# Minibinder variants against a Parcubacteria nucleotidyltransferase domain protein

The target was a polymerase beta nucleotidyltransferase domain-containing protein from the Parcubacteria group.

Target sequence: MSKKILTIAKKLRNYKPKKIILFGSYVNGKINQDSDVDLLIIKDTKQNPYERIPEVRKYLLGSDFAFDILVMTPQEIKRRLLVDDFFIKDIIQNGKVLYEAKK

Starting binder sequence: SIKAKIISEAKERVLKILKSPEFRDGDQEYAGFYMKVDEYSVYALMIKNFKDPDLVQVSIAGKKPGAPIFFKQFLYFFSTGQLIENQ

The two are predicted to dock like this:
């Protein structure tokens, strides 16, 4: 795991998520300079979906990476699993947990 | 790129469903489909937002064996008929 990726997770702890999961190209070590860093952030938030990603990006200012960011609540994750969302299942099963809050 | 091709083809079908009277006026809370584009299995989900009845959250994801999954998110608003990237 790149030190640069772990530094990203450290910055995002200030957002106080429940969990940060890395997926996509950076999980397998296939690093391309143009590859986005794909993150699923699980956060118990009352923000509307279109407000969440701009908020998260404030914590990532100054990074050399481009990010693809998903922000979902635990309830939204549960709902997607109930409808058999293959994409969310794959991220949970095969993604790398960069951070997980206890409790 | 292959990601752009996948997104373009999936968006076309997504918009047909979102604009259909069956989805727009119906009681279903979500719709989805899969399709194949080259070697990729592509999944799309359209989920009506629980708090904002004007908003549908759309995701398009693709995976081929041995490759990392990719995705894109969009927001769709019934009032405007616009599908915009969630950034």
């Amino acid at each position: 795991m790149s030190k640069k990726i772990l530094t990203i997770a450290k910055k995002l702890r200030n957002y106080k998520p429940k969990k940060i999961i890395l997926f996509g190209s950076y999980v397998n070590g296939k690093i391309n300079q143009d590859s986005d860093v794909d993150l699923l952030i699980i956060k118990d938030t009352k923000q509307n979906p279109y407000e969440r990603i701009p908020e998260v990006r404030k914590y990532l200012l100054g990074s050399d990476f481009a990010f693809d960011i998903l922000v979902m609540t635990p309830q939204e994750i549960k709902r997607r699993l109930l409808v058999d969302d293959f994409f969310i299942k794959d991220i949970i099963q095969n993604g790398k947990v960069l951070y997980e809050a206890k409790k | 790129s292959i990601k752009a091709k996948i997104i373009s083809e999936a968006k076309e079908r997504v918009l047909k469903i979102l604009k259909s009277p069956e989805f727009r006026d119906g009681d279903q809370e979500y719709a989805g489909f899969y399709m194949k584009v080259d070697e990729y299995s592509v999944y799309a989900l359209m989920i009506k937002n629980f708090k904002d009845p004007d908003l549908v959250q759309v995701s398009i994801a693709g995976k081929k064996p041995g490759a990392p999954i990719f995705f894109k998110q969009f927001l769709y608003f019934f009032s405007t008929g616009q599908l915009i990237e969630n950034q």

All structures and binding changes reported here were predicted by computation, not observed in experiments.

## K to D at position 63

With K to D at position 63 of the binder, predicted binding became far worse than for the starting design, which remained the reference. K63, on strand 3, had only grazed target F86 and D90, and the aspartate candidate could not be placed with confidence. Repulsion between the new carboxylate and target D90 was a plausible cause.

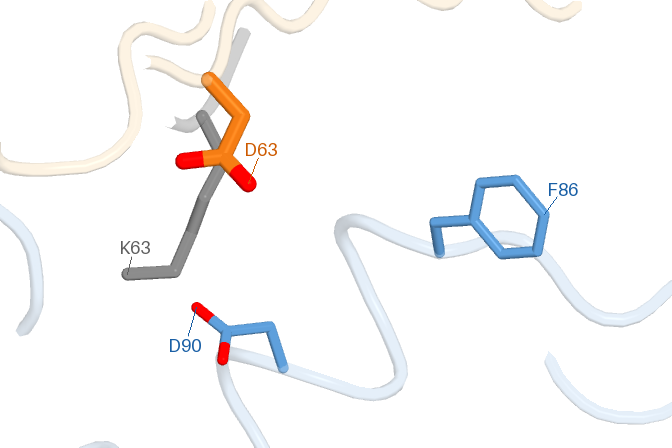
K to D at position 63, with the old side chain in gray, the new one in orange, and target F86 and D90 in blue. Each close-up shows one of several predicted models, with close polar atoms joined by dashes; the discussion ignores those that don't recur across predictions.

## Y to M at position 30 and F to R at position 71

The binder bearing Y to M at position 30 and F to R at position 71 was predicted to bind far worse than the reference and was dropped. Y30, on strand 1, had rested against target V83, and F71, on strand 4, against target F23, D68, L70 and F87. No reliable binding mode emerged. A charge in that largely hydrophobic patch may have been costly, although the mutations were not separated.

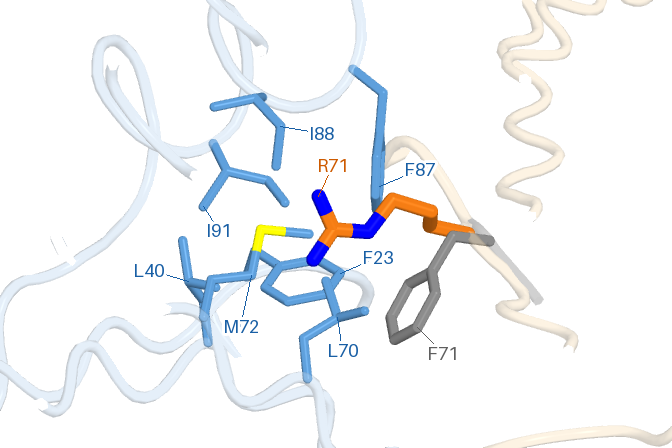
F to R at position 71, overlaid on the reference pose, among target residues including F23, L70, M72 and F87.

## L to Y at position 45 and N to Q at position 86

Computed binding strength with L to Y at position 45 and N to Q at position 86 was lower than for the reference, which was kept. L45, on strand 2, had lain against target D85, while loop residue N86 had skimmed target P49, Y50 and I53. The candidate's position on the target was uncertain, so crowding by the larger tyrosine was only a conjecture.

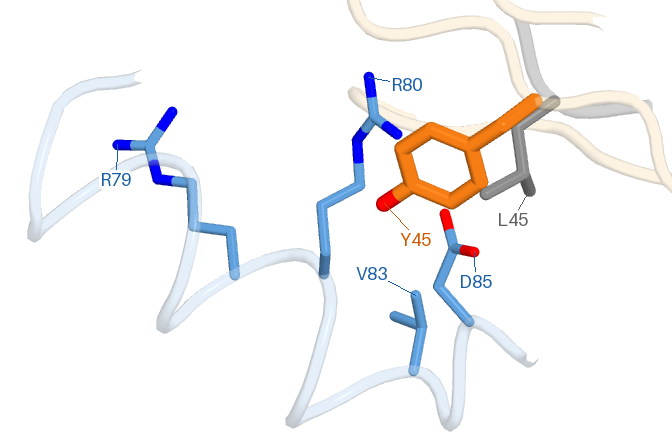
L to Y at position 45, with target R79, R80, V83 and D85.

## I to F at position 47 and P to Y at position 68

Together, I to F at position 47 and P to Y at position 68 helped predicted binding, and this candidate became the reference. On strand 2, I47 had contacted target R80, whereas F47 reached both R80 and V83. In a binder loop, P68 had sat against target G24 and S25, but Y68 only brushed S25. The contacts suggested that the gain came from the phenyl ring, which can cover both an arginine side chain and a nearby valine, but neither mutation was tested alone.

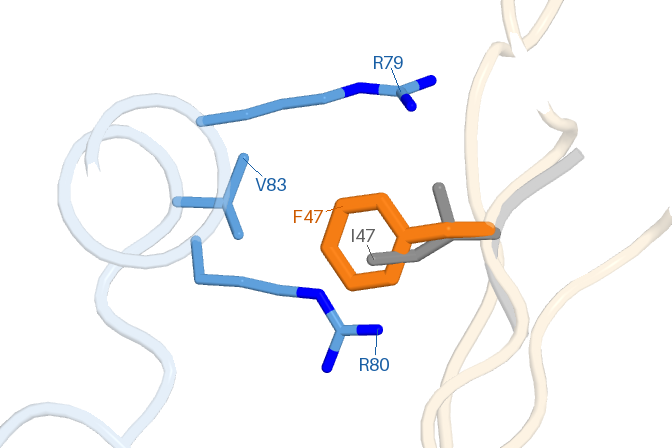
I to F at position 47, with target R79, R80 and V83.

## E to K at position 12 and F to V at position 47

The candidate with E to K at position 12 and F to V at position 47 was expected to bind far less avidly than the reference and was set aside. E12, on helix 1, had made no lasting target contact, while F47 had covered target R80 and V83. The new complex was poorly defined. Valine was perhaps too short to span that surface, though the charge reversal could also have contributed.

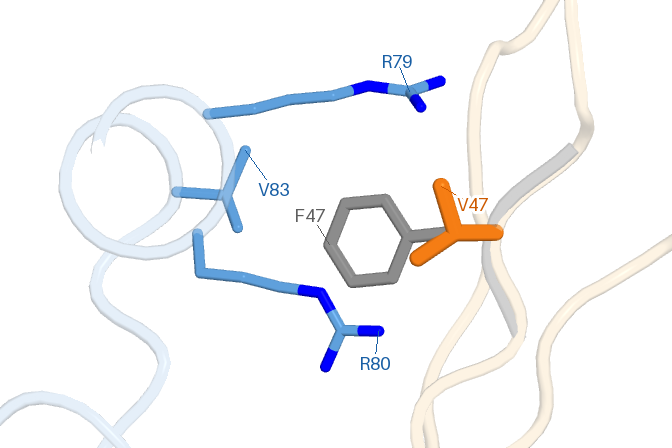
F to V at position 47, overlaid on the reference pose, with target R79, R80 and V83.

## G to Y at position 66

For G to Y at position 66, modelled binding got worse, and the glycine was retained. This loop residue had had no persistent partner on the target. The tyrosine made only glancing contact with target N28, and binder I69 lost its contact with target F87. Because glycine permits backbone angles that other residues disfavor, replacing it may have shifted the loop.

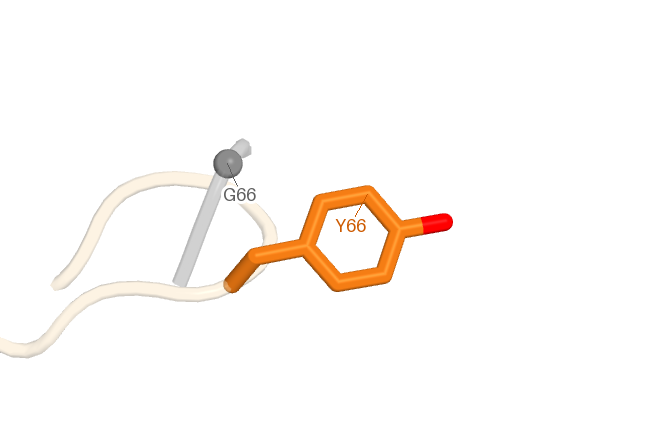
G to Y at position 66, with no target residue near enough to be drawn.

## Y to Q at position 43

The binder bearing Y to Q at position 43 was predicted to hold the target better than the reference and replaced it. Y43, on strand 2, had leaned on target F86. Glutamine preserved that contact, added packing against target D85, and formed hydrogen bonds to D85 and the backbone of F86. Binder A61 also came into contact with F86. A slim, flexible amide apparently suited the polar groups of this target loop better than an aromatic ring did.

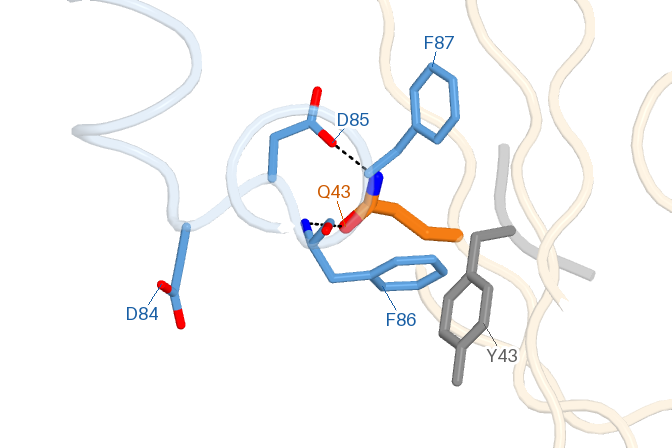
Y to Q at position 43, with target D84, D85, F86 and F87.

## F to S at position 50

Predicted binding strength with F to S at position 50 was about level with the reference, and the mutation was not adopted. F50, in a binder loop, had lain along target Q75 and R79, whereas serine made no sustained contact. The ring's packing against these polar helix residues therefore seemed to contribute little in this background.

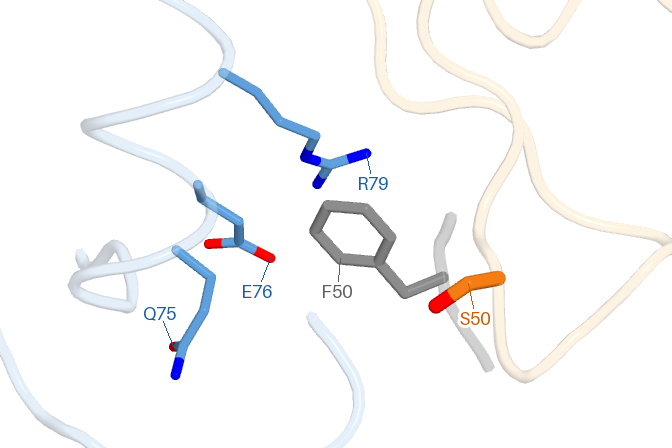
F to S at position 50, with target Q75, E76 and R79.

## F to D at position 47 and K to W at position 63

Combining F to D at position 47 with K to W at position 63 hurt predicted binding severely, leaving the reference unchanged. There, F47 had covered target R79, R80 and V83, and K63 had rested on target F86. The candidate yielded no trustworthy pose. Although aspartate can pair with arginine, it could not supply the ring's nonpolar surface, which may explain the loss. The bulky tryptophan was another possible cause.

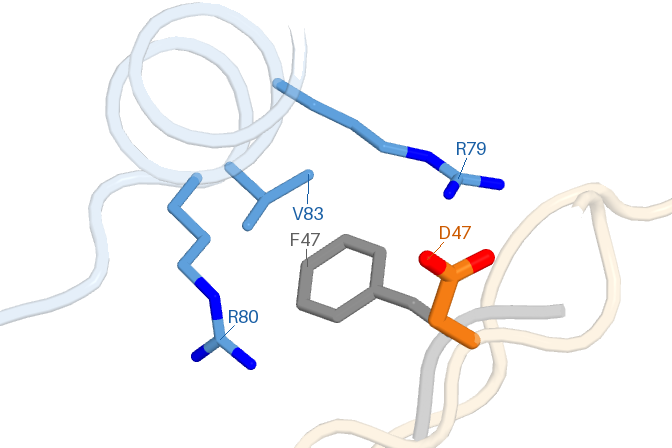
F to D at position 47, overlaid on the reference pose, with target R79, R80 and V83.

## Y to N at position 34 and A to R at position 61

The candidate with Y to N at position 34 and A to R at position 61 was expected to bind less avidly than the reference and was not kept. On strand 1, N34 lost the tyrosine's contact with target F86. On strand 3, R61 retained the alanine's contacts with target F86 and F87 and formed a salt bridge with D85, but lay close to the positive R80. Elsewhere, binder G66 gained a backbone hydrogen bond to target K30, and binder F71 gained contacts with target F23 and D68. Charge repulsion or the missing tyrosine may have outweighed these additions.

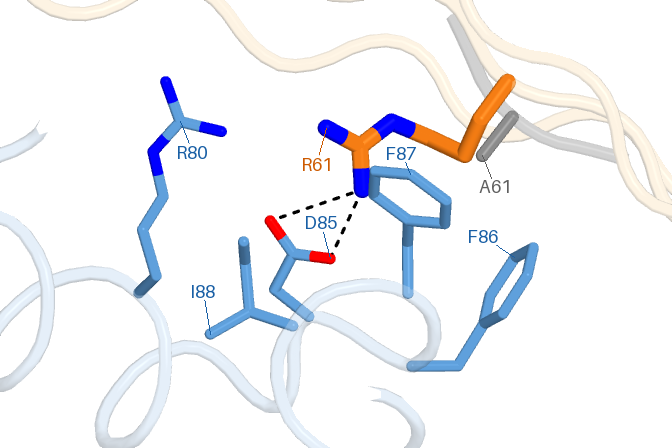
A to R at position 61, with target R80, D85, F86, F87 and I88.

## F to Y at position 47

With F to Y at position 47, computed binding became far worse, so phenylalanine stayed. Tyrosine still met target R79 and R80 but no longer contacted V83. Since the only chemical difference was a hydroxyl, the site appeared to tolerate little extra length or polarity at the tip of the ring.

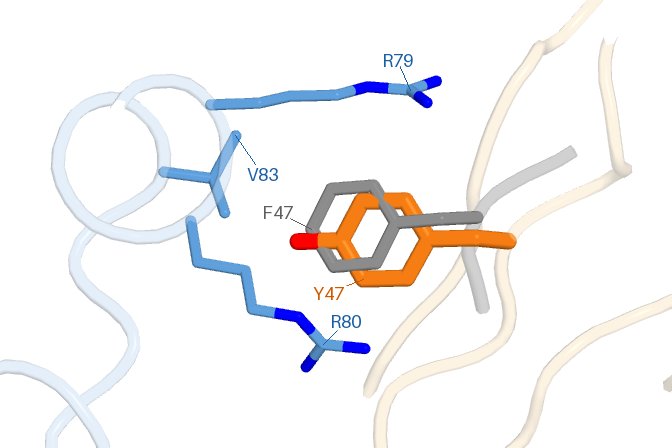
F to Y at position 47, with target R79, R80 and V83.

## S to Y at position 41 and K to S at position 63

The binder bearing S to Y at position 41 and K to S at position 63 was predicted to bind about as well as the reference, which was retained. Residue 41, on strand 2, only grazed target F86 in either form, and S63 kept the lysine's contact with F86. The positive charge at position 63 thus seemed dispensable, suggesting that the earlier aspartate had suffered from its negative charge.

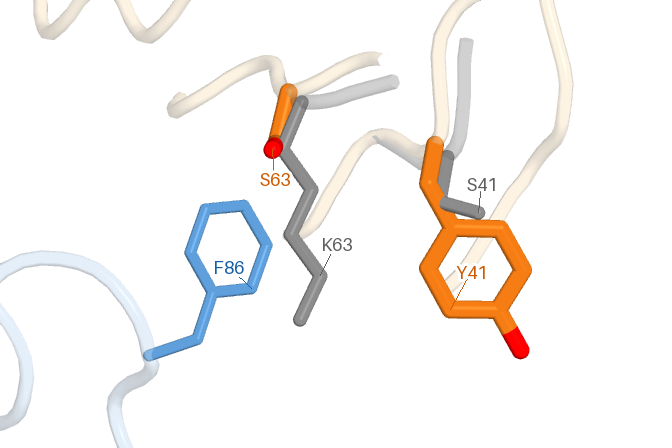
K to S at position 63 and S to Y at position 41, with target F86.

## N to D at position 49 and K to D at position 51

Modelled binding strength with N to D at position 49 and K to D at position 51 was higher than for the reference, and both loop mutations were carried forward. K51 had hydrogen-bonded to the backbone of target K46, whereas D51 formed a salt bridge with that lysine. N49 had lightly touched target P49, while D49 sat near the similarly charged target E76. Binder L75 also gained contact with target P49. The new charge pairing may have outweighed the repulsion, but the individual effects were not resolved.

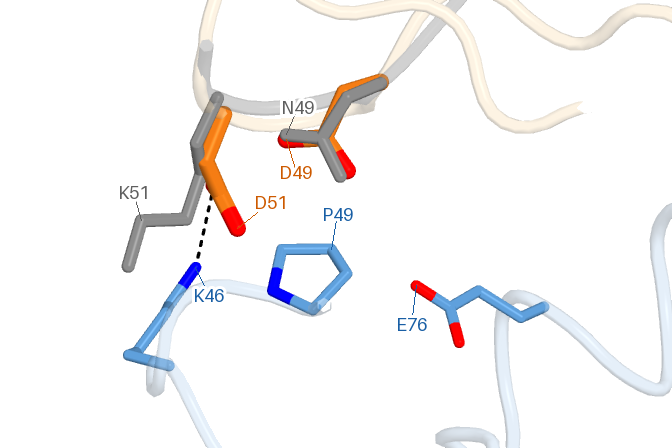
N to D at position 49 and K to D at position 51, with target K46, P49 and E76.

## Y to D at position 30 and Q to I at position 73

The pairing of Y to D at position 30 with Q to I at position 73 appeared roughly neutral for predicted binding and was not adopted. D30 kept only a trace of the tyrosine's contact with target V83. On strand 4, I73 lay against target L70, as glutamine had. Unless the effects cancelled, neither original side chain was essential.

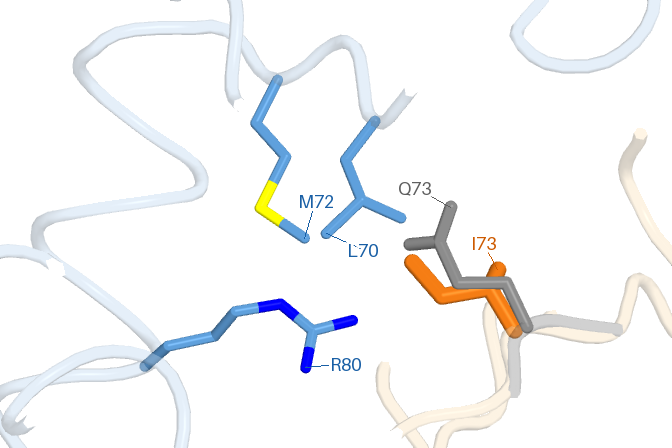
Q to I at position 73, with target L70, M72 and R80.

## Q to M at position 43 and F to W at position 47

The candidate with Q to M at position 43 and F to W at position 47 was expected to bind far less avidly than the reference and was discarded. M43 contacted target D85, F86 and F87 but lacked the glutamine's hydrogen bonds to the backbone of D84 and F86. W47 met target R79, R80 and V83, as phenylalanine had. However, binder L45 parted from target V83, and binder F50 from target Q75 and E76. Lost hydrogen bonds, displacement of neighbors by the larger ring, or both could have been responsible.

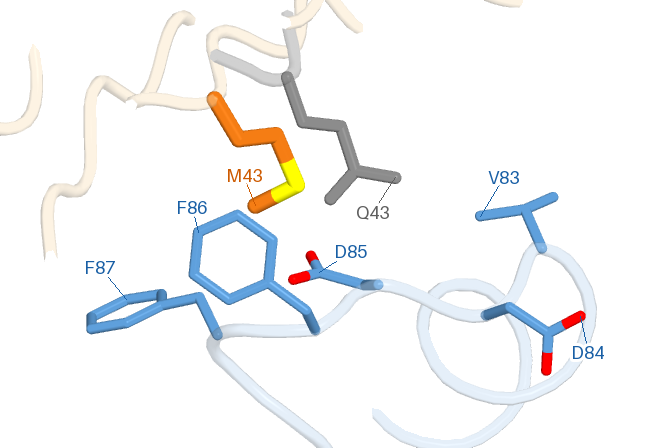
Q to M at position 43, with target V83, D84, D85, F86 and F87.

## Q to W at position 43 and F to W at position 50

For Q to W at position 43 with F to W at position 50, predicted binding got far worse, and the reference stood. W43 touched target F86 without the glutamine's hydrogen bonds to the target backbone, while W50 reproduced the phenylalanine's contacts with target Q75, E76 and R79. Binder L45 lost contact with target V83, binder D51 its salt bridge to target K46, and binder Q57 its hydrogen bond to target E76. The pattern pointed toward position 43 without isolating it.

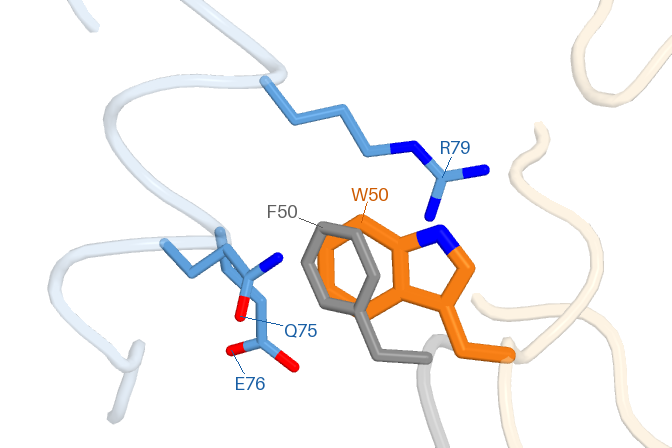
F to W at position 50, with target Q75, E76 and R79.

## Y to L at position 34 and F to M at position 71

The binder bearing Y to L at position 34 and F to M at position 71 was predicted to bind about as well as the reference and did not replace it. L34 gave up the tyrosine's contact with target F86, while M71 contacted target L70 and F87, as phenylalanine had. Binder Q43 exchanged its hydrogen bond to the backbone of target D84 for bonding and packing with D85, and binder I69 reached target F86. Position 71 did not appear to require an aromatic ring.

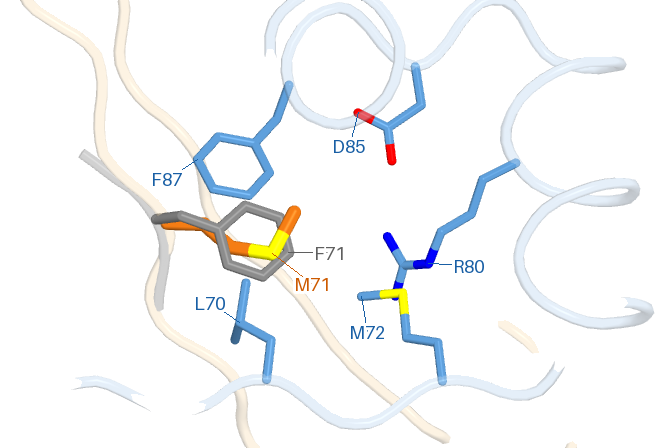
F to M at position 71, with target L70, M72, R80, D85 and F87.

## Y to P at position 68 and F to A at position 71

Computed binding strength with Y to P at position 68 and F to A at position 71 was higher, making this candidate the reference. Y68 had had no stable target contact, and the restored proline just brushed target N28. A71 kept contact with target F87 but not L70. Binder I69 gained contact with target F86, binder Q73 took over from S59 in hydrogen bonding to target R80, and binder D51 lost its salt bridge to target K46. These exchanges did not clearly explain the gain, although a smaller residue 71 may have let the sheet settle more favorably.

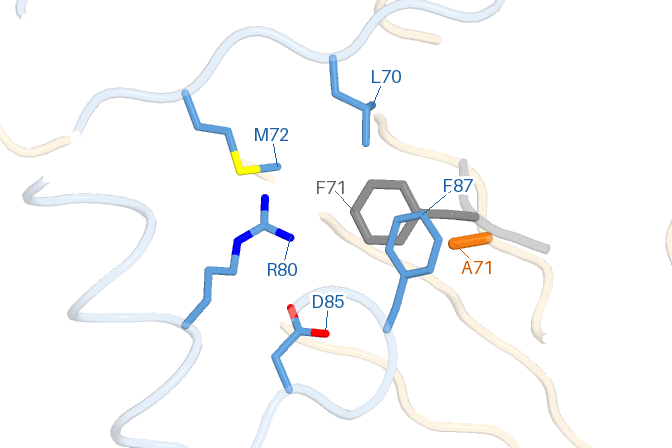
F to A at position 71, with target L70, M72, R80, D85 and F87.

## Q to M at position 73

The mutation Q to M at position 73 left predicted binding about the same and was not kept. Glutamine had contacted target L70 and hydrogen-bonded to target R80. Methionine instead nestled against target L70, M72 and F87, while binder S59 resumed its bond to R80. The polar and nonpolar arrangements appeared to be of similar value.

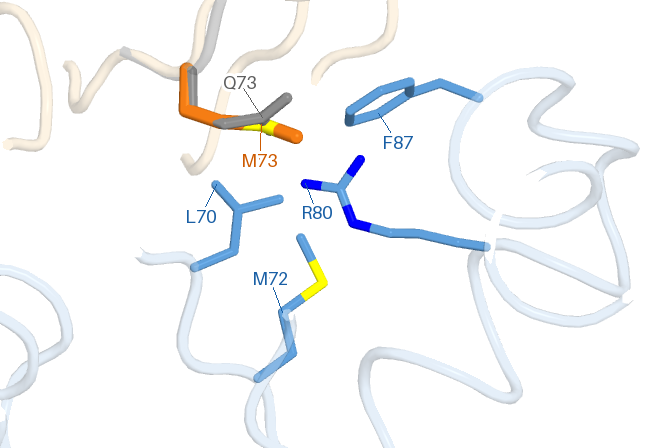
Q to M at position 73, with target L70, M72, R80 and F87.

## Overall result

The best design was the candidate that introduced Y to P at position 68 and F to A at position 71. It was predicted to bind far better than the starting design, with a confidently modelled interface. It differed from the start by Q43, F47, D49, D51 and A71.

Final binder sequence: SIKAKIISEAKERVLKILKSPEFRDGDQEYAGFYMKVDEYSVQALMFKDFDDPDLVQVSIAGKKPGAPIFAKQFLYFFSTGQLIENQ

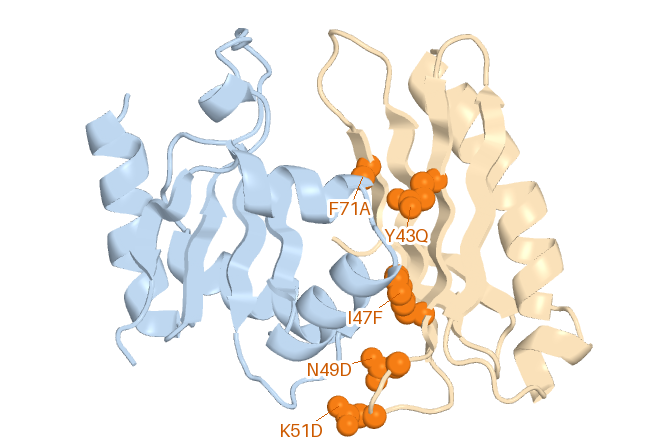
The whole final complex, with the target in pale blue, the binder in pale orange, and the side chains that differ from the start as orange spheres.

## What the predictions favored

The predictions favored a binder sheet laid across target R79 to F87, with the clearest preferences on strand 2. Binder position 47 did best with phenylalanine against target R79, R80 and V83. Tyrosine alone was strongly disfavored, as were paired mutations that included valine, aspartate or tryptophan there. Position 43 did best with glutamine, which hydrogen-bonded to the backbone of the target loop. Tyrosine, and candidates carrying methionine or tryptophan there, fared worse.

Around these positions, the favored binder placed small or aliphatic side chains at L45, A61, I69 and A71 against the surface formed by target V83, D85, F86 and F87, while binder L55, L75 and F77 covered target P49 and Y50. Aspartates at binder positions 49 and 51 were favored as a pair, although the salt bridge did not persist. Binder positions 30, 34, 41, 50 and 73 each tolerated a substitution in at least one candidate.

The predictions argued against aspartate at binder position 63 and tyrosine at 66. Less certainly, because they appeared only in paired mutations, they also argued against tyrosine at 45 and arginine at 61 or 71.